Side-chain swaps in a minibinder against a PPOX class oxidoreductase

The target is a TIGR03618 family F420-dependent PPOX class oxidoreductase from a Chloroflexota bacterium.

Target sequence: MQTDLRPEDLADLLEQPLIGVLATRRADDTILLSPVWWEWRDGGFNVWAEAEDNGKVRHIRRDSRVSFVMANQDWPYKGLEIRADATVSTTDFYGVLRRTADRFLGTEEAEAMVASHAEGVVIRIQPGHVRGWSYEDEV

Starting binder: SKSGDYEIKYTLDKEKKILYVKVESADAADLPAIAAELAEAFEENPELIKTIKVKLELTVNGITRKLGPTHIMSPAFVKGLFFNFDFEPD

Backbone model:
């Protein structure tokens, strides 16, 4: 098993339409775990959200510390965990929405997703602490 | 398992060719069942989906999201529509 891998070493993992799990902190310090659609782009992760009062967005604006993880289910196993401070903005919301919906649903569905949203925000997660692993060398 | 504590109302505006879909639920745990019911309704009425746009108003736990009007292209689209949505209470 290869360890200490970075996102750049896991391009094939990051191209797959995998569910990611985003961890955010509630006001009482308990953790909310959210399965999300995501993209890797421009050296970080983007997760779109439909509104400012999305629960994950409210948590991040209060306490920006997040964890984010994804892994494939098929041999050889690979995964990536990020611990970082996330930010929230409207920058490129429709681009993020279109690209992620295209990856998980397909092109026609992505256009319908874009047309259905009058607004939204992007959660940006640039890697801070990274833990990547792969069993590729055992194939 | 427990489901069905939600209501879905359909209203067709024939002049605008818009189907208004209003969903009310007290619990975000209903979202998978709501998505499945919507997908089934659209699967049973494929010609309707081809000819009209859908505008969705979804109220969960007092929080309202409005989507569309847009064409619903497939049952899979409807099931995916809410995936990143979050109705976590304050």

The structures here are computed, so every binding effect is a prediction, not a measurement.

1. In the presence of E88D, predicted binding appears enhanced, making this candidate the current lead. The shorter acid in this binder loop keeps the salt bridge to target R26 and its backbone hydrogen bond to R58, while giving up contact with L32 and H59. Binder D90 gains a backbone hydrogen bond to target H59, so aspartate may seat the tail better.

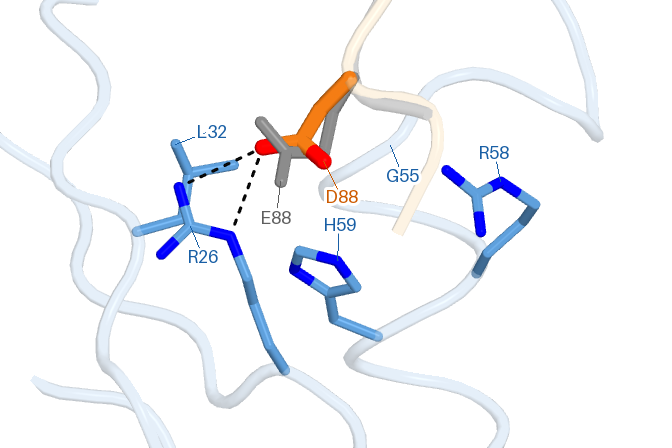
E88D by target R26, L32, R58 and H59, with the old side chain gray, the new one orange and target residues blue. Throughout, dashed lines are the polar contacts of just the one model drawn; the text goes by what most predictions agree on, which may be fewer bonds.

2. D88I is predicted to be very harmful to binding, so aspartate stays. Isoleucine keeps the backbone bond to target R58 but cannot pair with R26, and binder D90 loses its bond to H59. Removing a negative charge beside these arginines is the likely cost.

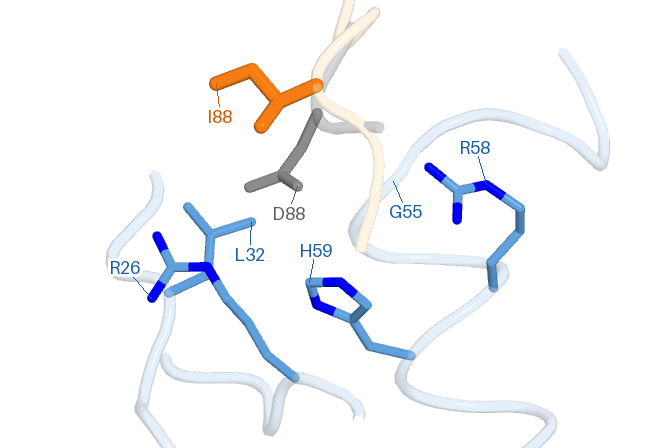
D88I with target R26, R58 and H59.

3. Binding-wise, the F85K variant is modelled as severely impaired and is dropped. The binder's loop phenylalanine rests against target W48 and E50; with lysine, the complex cannot be modelled reliably. Despite the nearby acid, this spot probably prefers a nonpolar side chain.

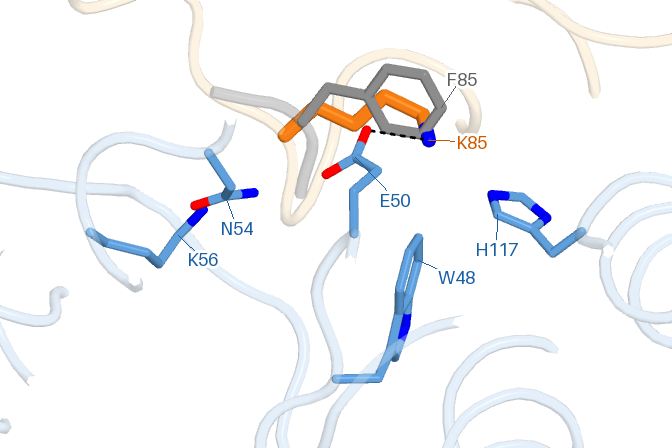
F85K with target W48, E50 and K56.

4. With T70V, predicted binding appears diminished, and the current lead stands. Valine still meets target S116 and touches A112, but lacks the hydroxyl that lets this loop threonine hydrogen-bond to the A112 backbone. The two are similar in shape, which points to that bond as useful.

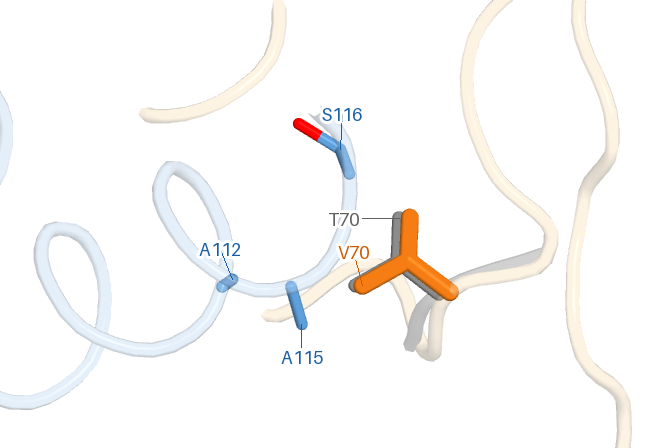
T70V with target A112, A115 and S116.

5. F77L+N84F is predicted to harm binding and is set aside. Leucine in the binder's second helix keeps target A112 and M113 but loses E109. Phenylalanine at loop position 84 lies against target V36, W37 and W48, but the asparagine's hydrogen bonds, including those to the W37 and W48 backbone, disappear. Either swap could be responsible.

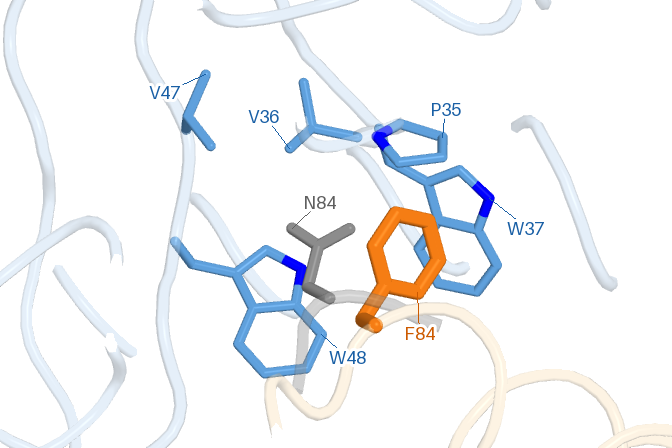
N84F with target V36, W37 and W48.

6. The K66N variant is essentially unchanged in predicted binding and is not kept. Both residues, on the binder's fourth strand, only graze target S116, so the charge here seems to matter little.

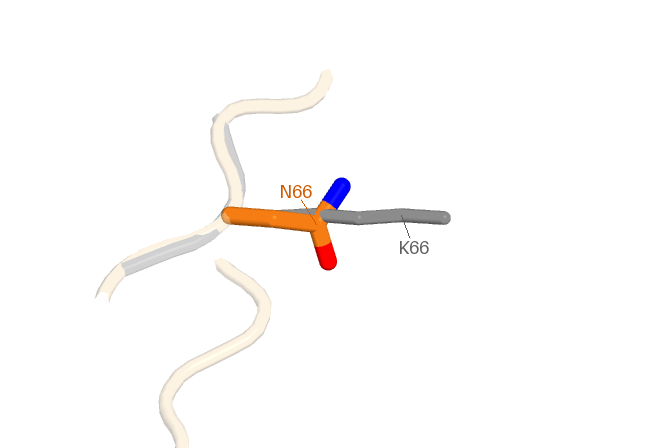
K66N, with no target residue close enough to draw.

7. With F83V+F85L, predicted binding appears enhanced, and this becomes the current lead. In the second helix, valine keeps only target W37 from the phenylalanine's I19, P35, V36 and W37 patch. Leucine at 85 keeps target E50 but leaves W48. Meanwhile, binder R65 engages target D53 more closely and binder D88 settles against R26. Smaller nonpolar residues may let their neighbors fit better, though neither swap is tested alone.

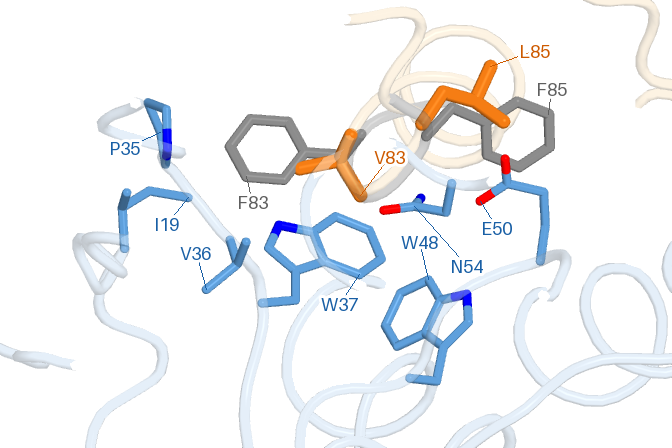
F83V+F85L with target I19, P35, V36, W37, W48 and E50.

8. For binding, E44K+R65K is predicted to be beneficial, and both swaps carry forward. Position 44, in the binder's first helix, has no lasting target contact either way. On the fourth strand, K65 keeps the salt bridge to target E50 and the bond to the D53 backbone, but loses A51 and the D53 salt bridge. Binder D90 gains a hydrogen bond to target H59. These contacts do not clearly explain the gain or assign it to either swap.

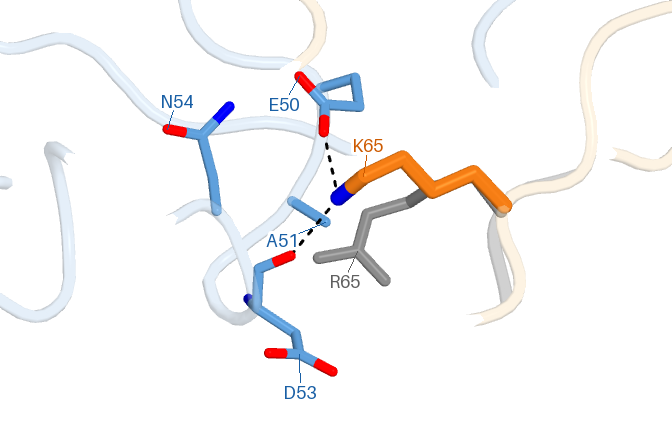
R65K with target E50, A51 and D53.

9. Binding-wise, N84F+D88S is modelled as badly impaired and is discarded. No dependable bound arrangement emerges. The swaps remove both the amide that bonds to the backbone of target W37 and W48 and the acid that pairs with R26, plausibly stripping the binder's tail of its polar anchors.

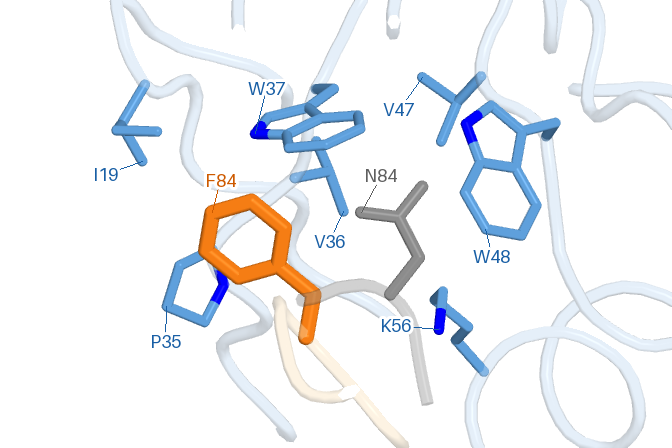
N84F with target V36, W37, W48 and K56.

10. In the presence of F77K+L81F, predicted binding appears sharply diminished, so neither is kept. In the current lead, binder F77 covers target E109, A112 and M113, and L81 also meets M113. The variant has no trustworthy placement. A charge on this largely nonpolar helix face, extra bulk at 81, or both may be to blame.

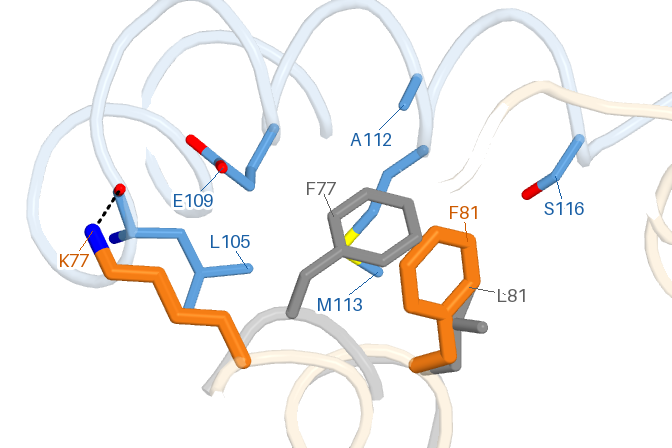
F77K+L81F with target L105, E109, A112 and M113.

11. L58I+P89N is predicted to be inconsequential for binding, and the current lead stays. Binder position 58, on the third strand, makes no steady contact with the target, and loop position 89 only brushes target R58 before and after. A few polar contacts rearrange elsewhere, with no apparent net effect.

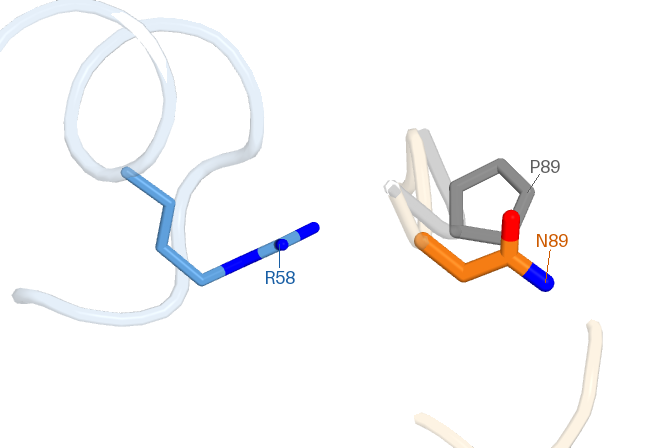
P89N with target R58.

12. The P69K variant is heavily impaired in predicted binding and goes no further. Both residues just skim target A115, while binder M73 loses target A112 and binder S74 gains a bond to E109. Direct contacts explain little here. Proline restricts the backbone, so it may hold this loop in shape for its neighbors.

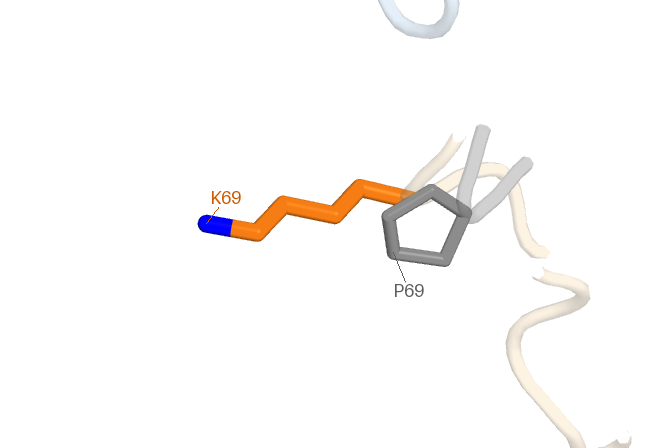
P69K, with no target residue near enough to show.

13. With F77W+D88E, predicted binding appears greatly diminished, and the pair is dropped. Tryptophan meets the same target residues as phenylalanine. Glutamate keeps the R26 salt bridge but loses the hydrogen bond to target H59, and binder D90 lets go of target R26, A27 and H59. That fits the earlier preference for aspartate, though tryptophan's bulk could contribute.

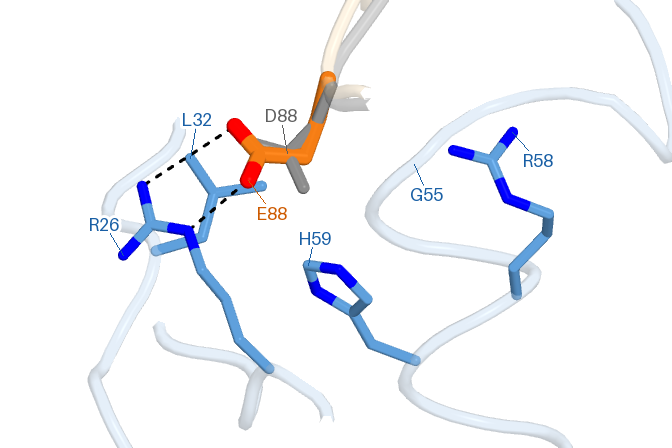
D88E with target R26, L32, R58 and H59.

14. For binding, L67A+V83K is predicted to be very harmful and is not adopted. Alanine on the fourth strand no longer reaches target H117, and lysine puts a charge against W37, where a nonpolar residue sat. Binder T70 and D88 also lose hydrogen bonds to target A112 and H59, respectively. Both swaps are plausible causes.

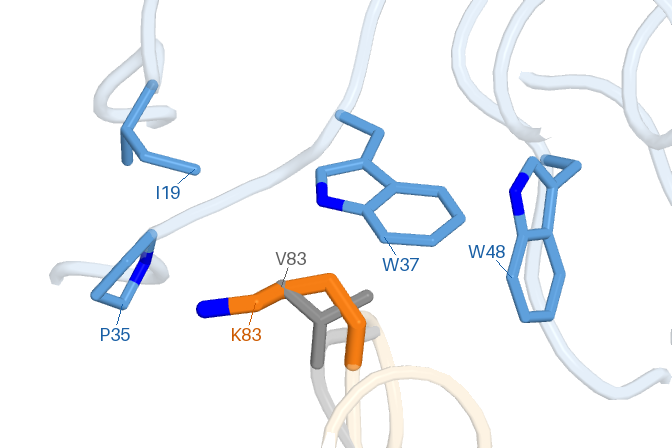
V83K with target I19, P35, W37 and W48.

15. Binding-wise, M73Q is modelled as improved and becomes the current lead. The loop glutamine keeps methionine's contacts with target E109 and A112 but leaves E108, while binder K65 regains its salt bridge to target D53. A polar side chain of similar length may suit this acidic surface, although no new hydrogen bond from Q73 appears.

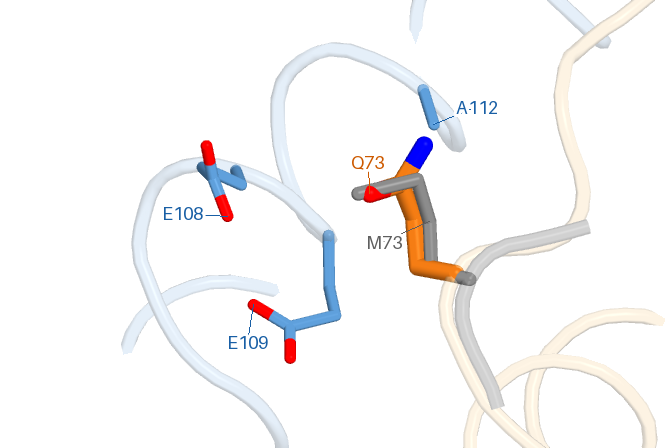
M73Q with target E108, E109 and A112.

16. In the presence of Q73N+P89Q, predicted binding appears much diminished, so the current lead holds. The shorter asparagine leaves target E109 and A112 to bond with the E108 backbone, and binder K50 loses its salt bridge to target E108. Position 89 remains at the fringe of target R58 and tolerated a swap earlier, making 73 the likelier, though unproven, cause.

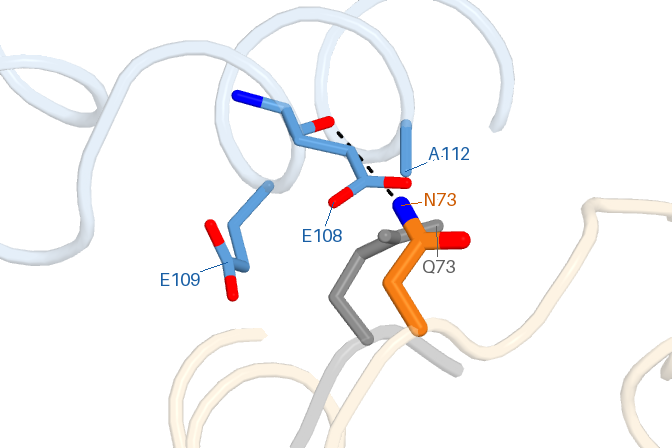
Q73N with target E108, E109 and A112.

17. L67F+L81Y is predicted to be strongly harmful to binding and is rejected. Phenylalanine touches target S116 as well as H117, but binder G68 loses its backbone bond to S116. Tyrosine makes only glancing contact with target M113, where leucine sat snugly. Salt bridges from binder K50 and K65 vanish too, suggesting that the larger rings shift the binder.

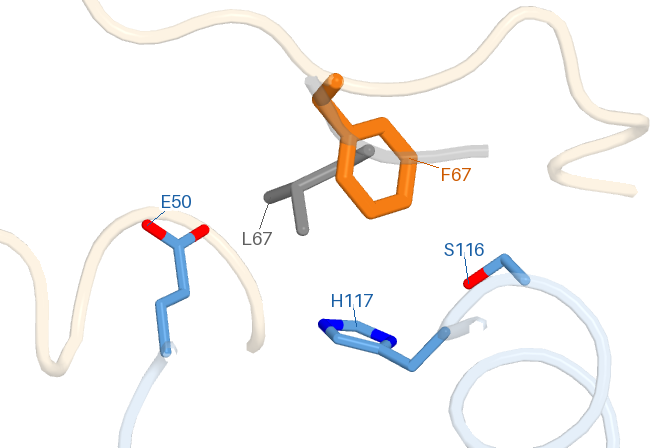
L67F with target E50, S116 and H117.

18. The G68R+Q73F variant is severely impaired in predicted binding and is not kept. Arginine preserves the loop's backbone bond to target S116 and adds contact with S116 and A118, but phenylalanine at 73 has no lasting target contact. Binder T70 loses its bond to target A112, and the K50 and K65 salt bridges to target E108 and D53 go. Either replacing a flexible glycine or adding the ring could displace this loop.

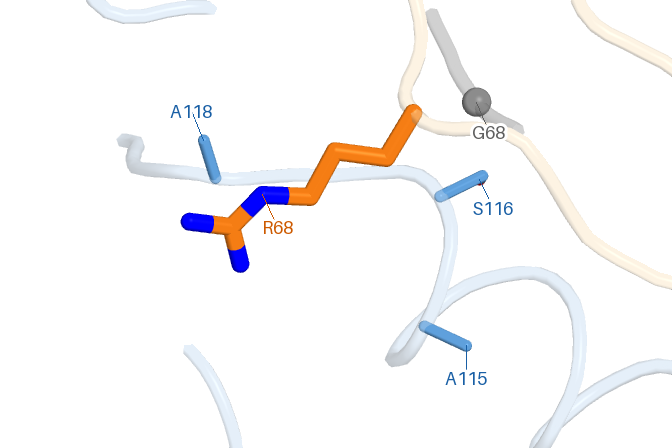
G68R with target A115, S116 and A118.

The best design overall is candidate 15, carrying E44K+R65K+M73Q+F83V+F85L+E88D. Its interface is modelled with confidence, and it is predicted to bind far better than the starting binder.

Final binder: SKSGDYEIKYTLDKEKKILYVKVESADAADLPAIAAELAEAFEKNPELIKTIKVKLELTVNGITKKLGPTHIQSPAFVKGLFVNLDFDPD

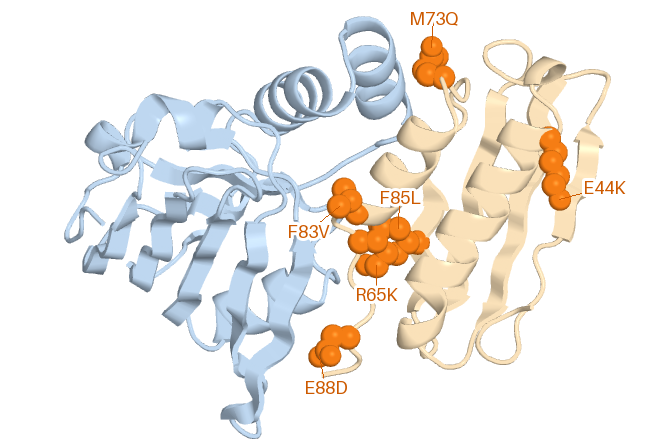
The final complex, with the target pale blue, the binder pale orange and side chains that differ from the start as orange spheres.

For this target, the predictions favor an acidic binder tail, with D88 pairing with target R26 and D90 with R62, and D86 beside target K56. They also favor N84 bonding to the backbone of target W37 and W48, flanked by modest nonpolar residues at 83 and 85. Binder position 65 suits a positive charge facing target E50 and D53.

Along the target helix around A112 and M113, the models favor a hydroxyl at binder position 70, glutamine at 73, phenylalanine at 77 and leucine at 81, with L67, G68 and P69 retained near target S116 and H117. Binder positions 58, 66 and 89 look tolerant of the swaps tried.

The clearest things to avoid are a nonpolar residue at 88, lysine at 69 or 85, and losing the hydroxyl at 70. Lysine at 77 or 83, larger rings at 67, 77 or 81, and phenylalanine at 73 or 84 also look unfavorable, but that evidence comes only from paired swaps.